The target was a Pseudomonas DnaB-like helicase N-terminal domain-containing protein: MSLLDLVPPHSIEVEQGVIGGLLLDNSAWDLVADMLSAGDFFRRDHRMIYQAIEKLAARGSPIDVVTVFECLDEPDEAGGVG

The starting binder was an antibody Fv: VH: QVQLVQSGAEVKKPGSSVKVSCKASGGTLRVNVVSWVRQAPGQGLEWMGWILVLVGLTNYAQKFQGRVIITADESSNTAYMELNSLKSEDTAVYYCAKNEDQRSTSPGSKYVIILEIWGQGTMVTVSS VL: DIVLTQTPLSLPVSLGDQASISCRSSQSLLDSNGDNNLHWYLQKPGQSPKLLIYKASERASGVPDRFSGSGSGTDFTLKISRVEAEDLGVYFCSQSLTPLYITFGAGTKLELK

A model of the two together, with the target as the first chain:
């Protein structure tokens, strides 16, 4: 008997609330960064937004809706390998 | 620069619903919070709720919770407000409004909702 | 909920007068960054509201310097140093201390005597 697939429970509303909260008040990043990674998000667009927030935080850049949107438009770092 | 253009006036019966559109030109709604505000004839302004378009997060005034649905369609750059179970006291002009784009300058900044750009308003008449 | 009380509700003036409108909040609008989250809008007859003053004292783009805002915490004032015909209409104060909800004052109608 194989171990059943574990599907993490997700709520789209909870994901929206986490990301939206960070975009509205980025001082919450210090609390959230230790608790969540991009892989914890069920929707792909939420994962991409969270990854953009991680990049901005690592650079010491401001985190807001404009900077996140601009970060989402950046070229893929790995794209130059091809 | 950015303009918000709303759908036309509507006449509705009590108990029905209305859906008002708010289309942006000259910029994307994706980086904004879009608020909805109404004004009954001869009355003041009443905030109904907002949507943070990038993630679809909504927040509604308690008075409208359960009756209002705010949505956005990024592909058409349009926000929507739907009000259900209409009553005669819902007769009002309905506005959409947004901030200019806000860029934080330092860590710990909070987003401040300031209604800088307004649509032209949509008259909704609920006749009993 | 944060209640905003505007006084007066009607302000008759002659052109060239100084005008002063008060907005009082049921709780402080001063945030931890030192910003007062109180904003002023003008609605001219038949038009949408327009932003005049944000964060108590900052003029929006294109707003003449005859408009000034002042105050902190719970008590705020909008002043017009010399009223012009284009200034007539209804003035609303509004608060956005948190993004959770926005409230408006009842409005002050600035009108000719």
């Amino acid at each position: 008997m194989s171990l059943l697939d574990l599907v993490p429970p997700h709520s789209i509303e909870v994901e929206q609330g986490v990301i939206g909260g960070l975009l509205l008040d980025n001082s919450a990043w210090d609390l959230v960064a230790d608790m969540l990674s991009a892989g914890d998000f069920f929707r792909r667009d939420h994962r991409m937004i969270y990854q953009a927030i991680e990049k901005l935080a690592a650079r010491g850049s401001p985190i807001d809706v404009v900077t996140v949107f601009e970060c989402l438009d950046e070229p893929d770092e790995a794209g130059g390998v091809g | 620069q950015v303009q918000l253009v709303q759908s036309g006036a509507e006449v509705k019966k009590p108990g029905s619903s209305v859906k008002v559109s708010c289309k942006a030109s000259g910029g994307t709604l994706r980086v904004n919070v879009v608020s909805w505000v109404r004004q009954a004839p001869g009355q003041g302004l009443e905030w109904m709720g907002w949507i943070l378009v990038l993630v679809g997060l909504t927040n509604y005034a308690q008075k409208f919770q359960g009756r209002v649905i705010i949505t956005a369609d990024e592909s058409s750059n349009t926000a929507y407000m739907e009000l259900n179970s209409l009553k005669s006291e819902d007769t009002a002009v309905y506005y959409c409004a947004k901030n200019e784009d806000q860029r934080s300058t330092s860590p710990g900044s909070k987003y401040v909702i300031i209604l800088e750009i307004w649509g032209q308003g949509t008259m909704v008449t609920v006749s009993s | 909920d944060i209640v905003l009380t505007q006084t007066p509700l009607s302000l008759p003036v002659s052109l060239g007068d100084q005008a002063s409108i008060s907005c009082r909040s049921s709780q402080s609008l001063l945030d931890s960054n030192g910003d007062n989250n109180l904003h002023w809008y003008l609605q001219k007859p038949g038009q949408s509201p327009k932003l005049l003053i944000y964060k108590a004292s900052e003029r929006a783009s294109g707003v003449p310097d005859r408009f000034s805002g002042s105050g902190s915490g719970t008590d705020f004032t909008l002043k017009i140093s010399r009223v012009e015909a284009e200034d007539l209409g209804v003035y609303f104060c509004s608060q956005s201390l948190t993004p959770l909800y926005i409230t408006f004052g009842a409005g002050t109608k600035l009108e000719l005597k």

The site comprised helical target residues, including Q16, G20, L23, L24, W29, V65, V66, F69 and E70, and loops at D25–S27 and S61–D64. The antibody, numbered sequentially along each chain, met it through the three heavy CDR loops and light P99. Every structure and binding outcome described here was computed, and none was measured.

## Mutant 1

The changes were heavy R30K in CDR-H1 and L52F in CDR-H2. R30 had rested on target F69, and L52 on G20, L23 and L24. As a result of the pair, predicted affinity was lost. Both replacements kept those contacts and F52 reached V65, but heavy L54 left V65, perhaps crowded out by the ring.

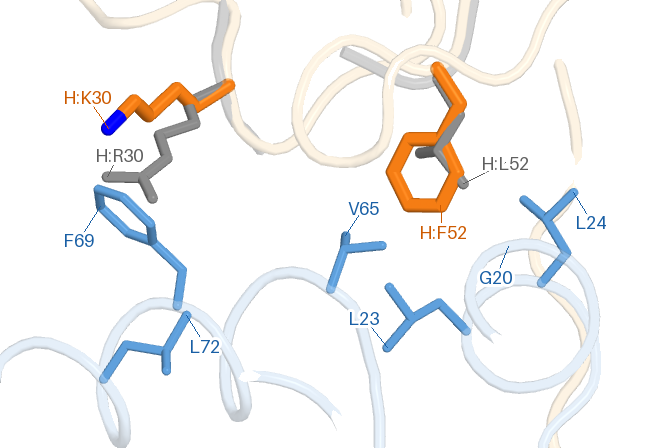
Heavy L52F and R30K are shown with target G20, L23, L24, V65 and F69, with old side chains gray, new ones orange and target residues blue. These views use one predicted model apiece and draw its polar contacts as dashes; the discussion ignores those that don't recur across predictions.

## Mutant 2

Heavy V31G removed a side chain lying against target V65, V66 and F69, while L57V shortened one against G20. Against the running best, still the starting design, the mutant was predicted to be a poorer binder. G31 scarcely reached its patch, V57 shifted to Q16, and heavy L52 lost L24. Reduced hydrophobic burial was a likely cause.

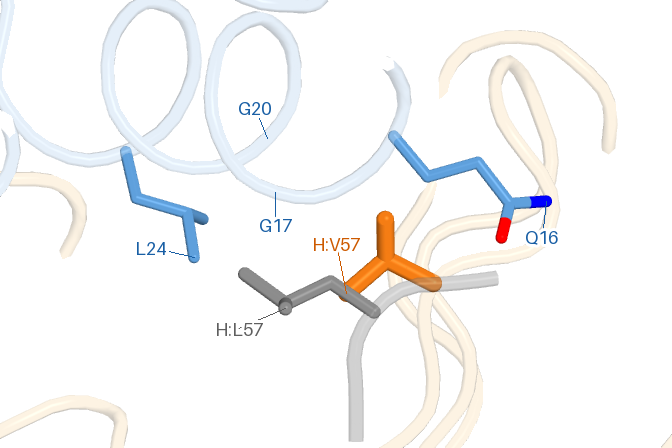
Heavy L57V is shown with target Q16, G17, G20 and L24.

## Mutant 3

Heavy P107G and G108F altered CDR-H3, where P107 had grazed target N26 and the G108 backbone had hydrogen-bonded to it. The pair was predicted to enhance affinity and became the running best. F108 packed against N26, W29 and I63, while heavy G107 and S109 hydrogen-bonded to the I63 backbone. Glycine's flexibility may have let the loop settle as the ring covered a hydrophobic surface.

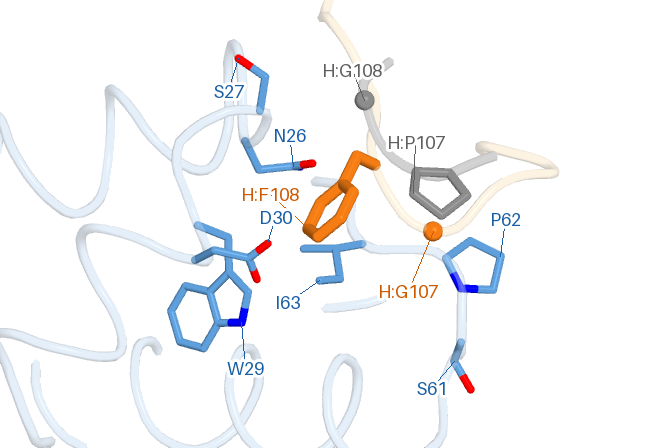
Heavy G108F and P107G are shown with target N26, W29 and I63.

## Mutant 4

Heavy L52D put a charge where leucine had covered target G20, L23 and L24, and F108G removed the ring from N26, W29 and I63. Much predicted affinity was lost. The complex could not be modelled with confidence, so contacts offered no explanation, although giving up both hydrophobic anchors was plausibly costly.

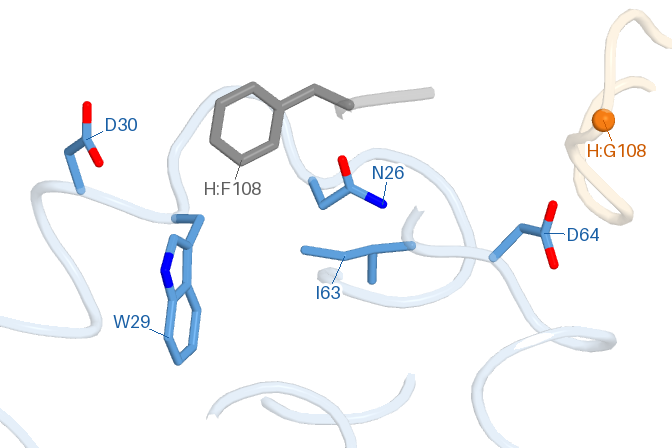
Heavy F108G, laid onto the earlier pose, is shown with target N26, W29 and I63.

## Mutant 5

Heavy S109L replaced a serine hydrogen-bonded to target N26 and I63, and K110H a lysine lying against D25. The changes were predicted to leave a poorer binder. H110 stayed on D25, but L109 lost the hydrogen bonds, as did heavy G107. Leucine lacks a hydroxyl, and its bulk may have displaced the loop.

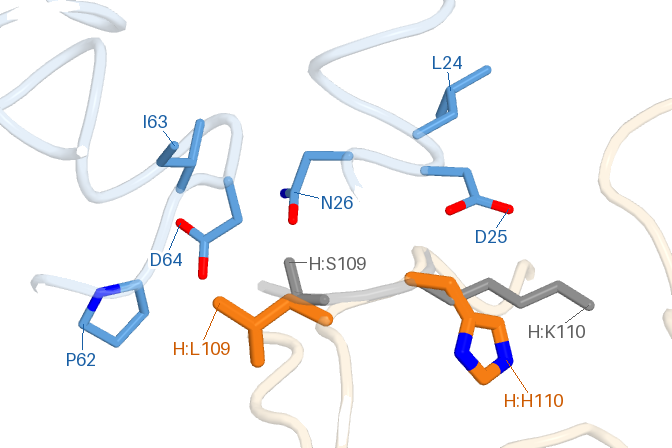
Heavy S109L and K110H are shown with target D25, N26 and I63.

## Mutant 6

Heavy V31L enlarged the residue on target V65, V66 and F69, and G56Y added a ring where glycine had brushed Q16. Compared with the running best, they were predicted to roughly preserve affinity, and were not kept. L31 held V65 and F69, while Y56 remained peripheral. Leucine apparently served much as valine had.

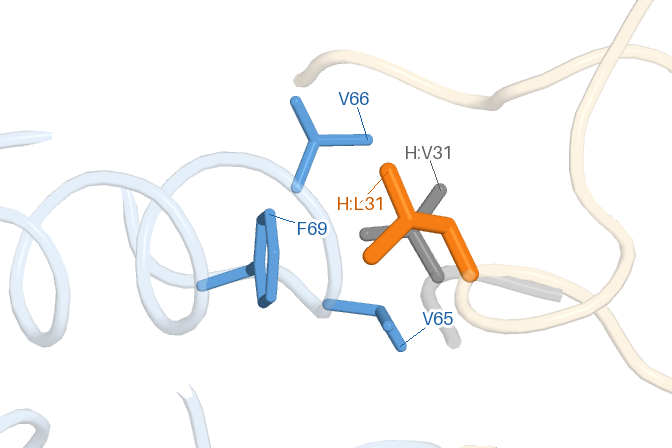
Heavy V31L is shown with target V65, V66 and F69.

## Mutant 7

Heavy L52S and G56T introduced hydroxyls into CDR-H2, where L52 had covered target G20, L23 and L24 and G56 had skimmed Q16. Predicted affinity fell sharply. S52 made no lasting contact, and T56 still only skimmed Q16. Serine was probably too small and polar to cover the target's leucines.

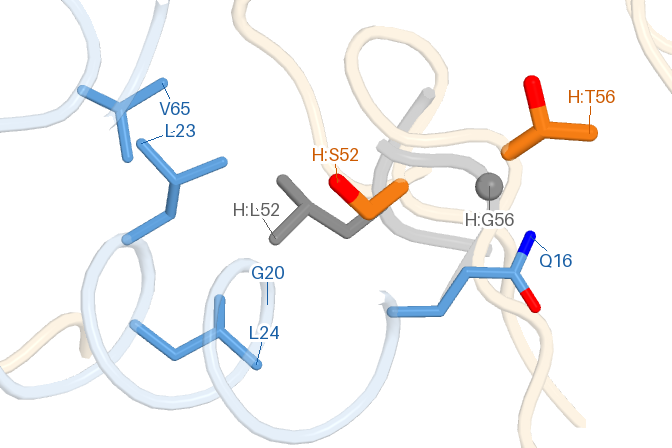
Heavy L52S and G56T are shown with target Q16, G20, L23 and L24.

## Mutant 8

Heavy V31T made the residue on target V65, V66 and F69 more polar, while F108G withdrew the ring from N26, W29 and I63. The mutant was predicted to bind less well than the running best. T31 retained V65 and F69, but G108 hardly met the target. CDR-H3 also lost hydrogen bonds to I63 and D64 and its salt bridge to E70, suggesting that the ring had steadied the loop.

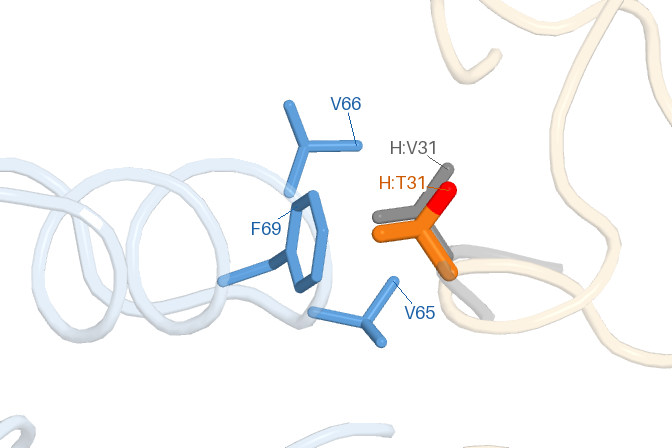
Heavy V31T is shown with target V65, V66 and F69.

## Mutant 9

Heavy L57N replaced a leucine on target G20, and S104A a serine that packed against D64 and bonded to it through its backbone. The pair was predicted to enhance affinity and was carried forward. N57 lay against Q16, A104 kept both interactions with D64, and heavy L52 gained V65. The serine hydroxyl seemed dispensable, and an amide may have suited polar Q16, but neither change was tested alone.

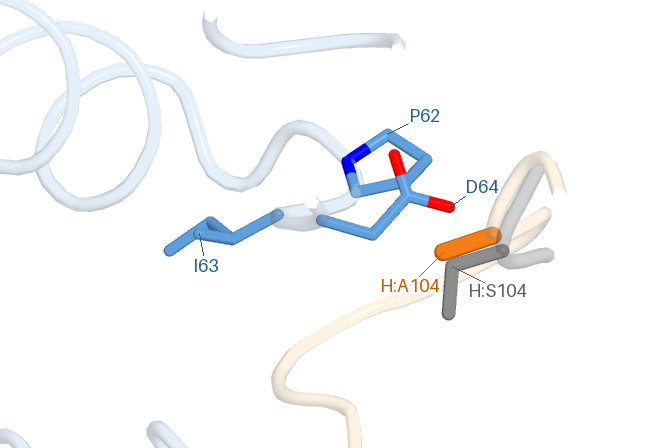
Heavy S104A is shown with target P62, I63 and D64.

## Mutant 10

Heavy R103N removed an arginine that lay along target V66 and T67 and formed a salt bridge with E70. It came with heavy T105W, at a position grazing P62. The predicted loss of affinity was large. W105 reached D64, but N103 disengaged, and heavy A104 and G107 lost their backbone bonds. Asparagine lacked arginine's reach and charge, and tryptophan may also have disturbed the loop.

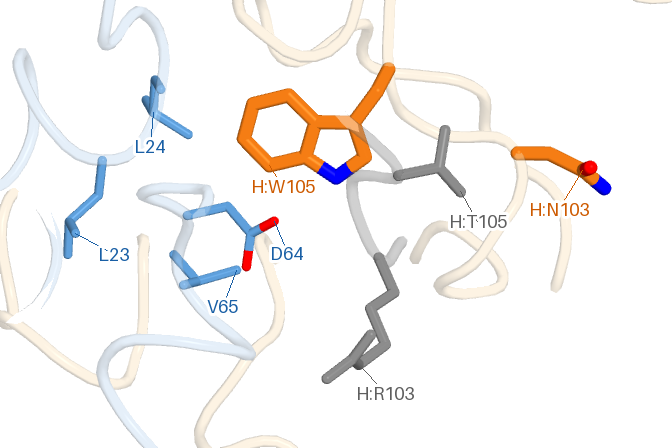
Heavy R103N and T105W, with the old binder laid onto the new pose, are shown near target L23, L24, D64 and V65.

## Mutant 11

Heavy N57D placed a charge beside target Q16, and F108G took the ring off N26, S27, W29 and I63. A poorer binder was predicted. D57 kept Q16 and added G20, whereas G108 only brushed N26 and the backbone bonds to I63 and D64 vanished. The resemblance to mutant 8 pointed to the missing ring.

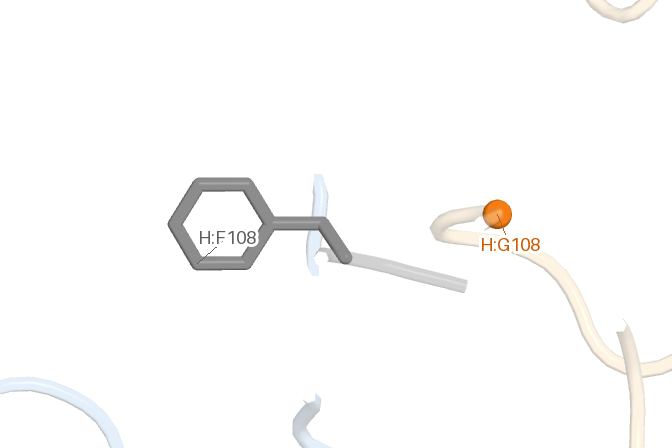
Heavy F108G is shown with the old binder laid onto the new pose and no target residue near enough to draw.

## Mutant 12

Heavy L52Q replaced the leucine on target G20, L23, L24 and V65, and Y111H the tyrosine that packed against L24 and bonded to its backbone. They were predicted to reduce affinity. H111 kept both interactions. Q52 hydrogen-bonded to the G20 backbone but gave up L23 and V65, probably a poor exchange on so nonpolar a surface.

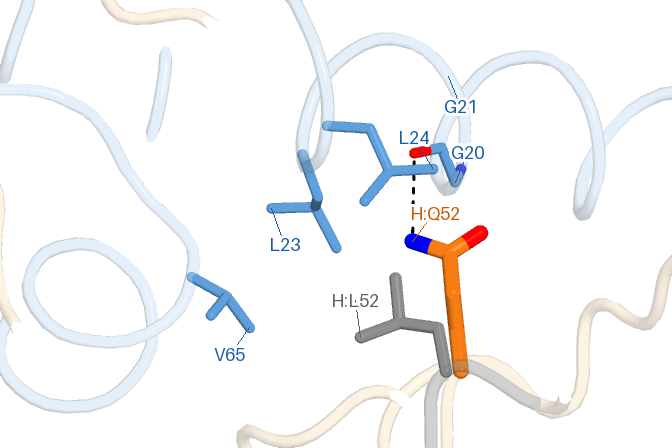
Heavy L52Q is shown with target G20, L23, L24 and V65.

## Mutant 13

Heavy L52T shortened that same leucine, and S109Y enlarged the serine bonded to target N26 and I63. As a result, much predicted affinity was lost. Y109 kept the N26 bonds, traded the I63 bond for one to the L23 backbone, and packed against I63 and D64. T52, however, merely grazed L24, making the uncovered hydrophobic patch the likelier cause.

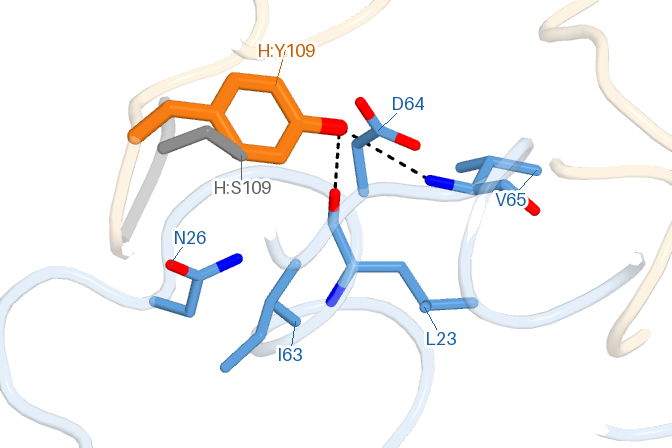
Heavy S109Y is shown with target L23, N26, I63 and D64.

## Mutant 14

Heavy R103Y replaced the arginine on target V66, T67 and E70, and S109G the serine bonded to N26 and I63. Against the running best, the pair was predicted to leave a far poorer binder. Y103 retained only V66, while heavy A104, G107 and G109 lacked hydrogen bonds to the target. Without the charge and the hydroxyl, CDR-H3 probably lost its register.

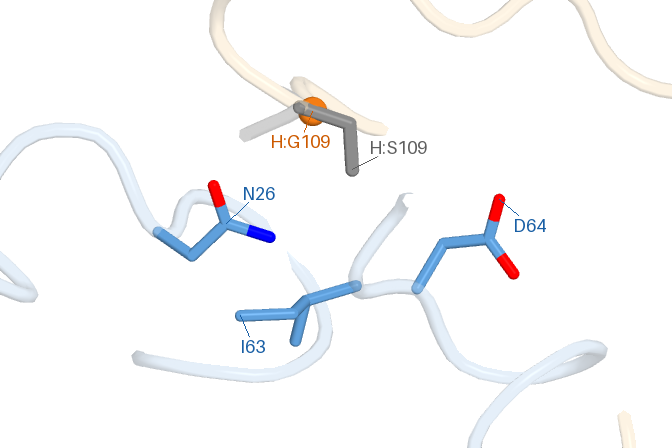
Heavy S109G is shown with target N26, I63 and D64.

## Mutant 15

Heavy W50K and L54V altered CDR-H2, where W50 had packed against target L24 and L54 against V65. They were predicted to enhance affinity and became the running best. K50 scarcely touched L24, but heavy V33 now did. V54 moved onto F69, while heavy V31 left F69 and L52 left V65. This repacking did not clearly explain the gain.

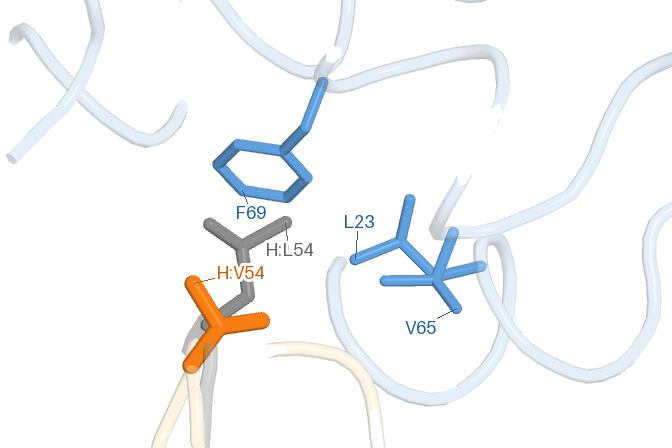
Heavy L54V is shown with target L23, V65 and F69.

## Mutant 16

Heavy V54I and A104L enlarged the residues on target F69 and D64, respectively. They were predicted to reduce affinity greatly. I54 made only glancing contacts. L104 still met D64 but lost its backbone bond, and heavy G107 lost its bond to I63. Both positions may have had little room to spare.

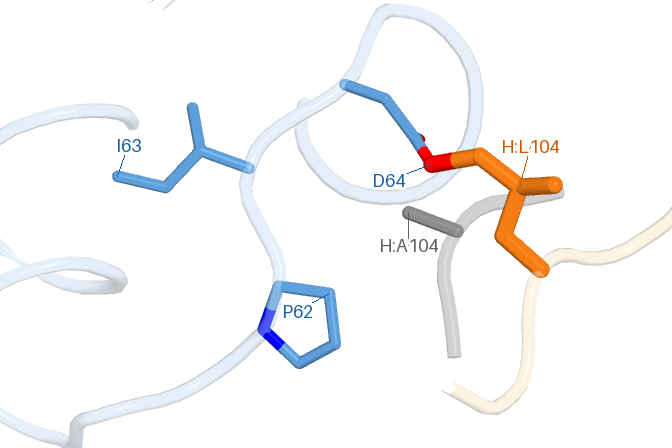
Heavy A104L is shown with target P62, I63 and D64.

## What the target favored

The best design overall was mutant 15, carrying heavy W50K, L54V, L57N, S104A, P107G and G108F. It was modelled with confidence and predicted to bind far better than the starting antibody.

Its sequence was: VH: QVQLVQSGAEVKKPGSSVKVSCKASGGTLRVNVVSWVRQAPGQGLEWMGKILVVVGNTNYAQKFQGRVIITADESSNTAYMELNSLKSEDTAVYYCAKNEDQRATSGFSKYVIILEIWGQGTMVTVSS VL: DIVLTQTPLSLPVSLGDQASISCRSSQSLLDSNGDNNLHWYLQKPGQSPKLLIYKASERASGVPDRFSGSGSGTDFTLKISRVEAEDLGVYFCSQSLTPLYITFGAGTKLELK

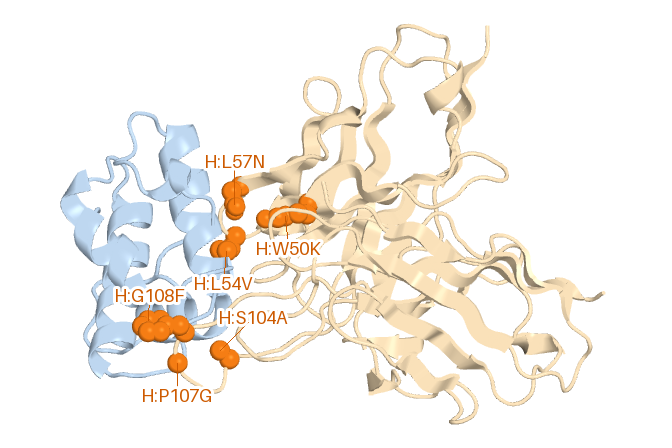
The final complex is shown with the target pale blue, the binder pale orange and the changed side chains as orange spheres.

Because changes came in pairs, preferences at single positions remained inferences. The predictions favored hydrophobic cover: leucine at heavy 52 on target L23 and L24, phenylalanine at heavy 108 against W29 and I63, and valine or leucine at heavy 31 near V65. Compact V54 on F69 and polar N57 beside Q16 completed that face.

They also favored a closely fitted CDR-H3, with heavy R103 paired with target E70, small residues at 104 and 107 making backbone bonds to D64 and I63, and S109 bonded to N26 and I63. The changes to avoid were polar or aromatic replacements at heavy 52, removal of the ring at 108 or the charge at 103, replacement of S109, and added bulk at 104.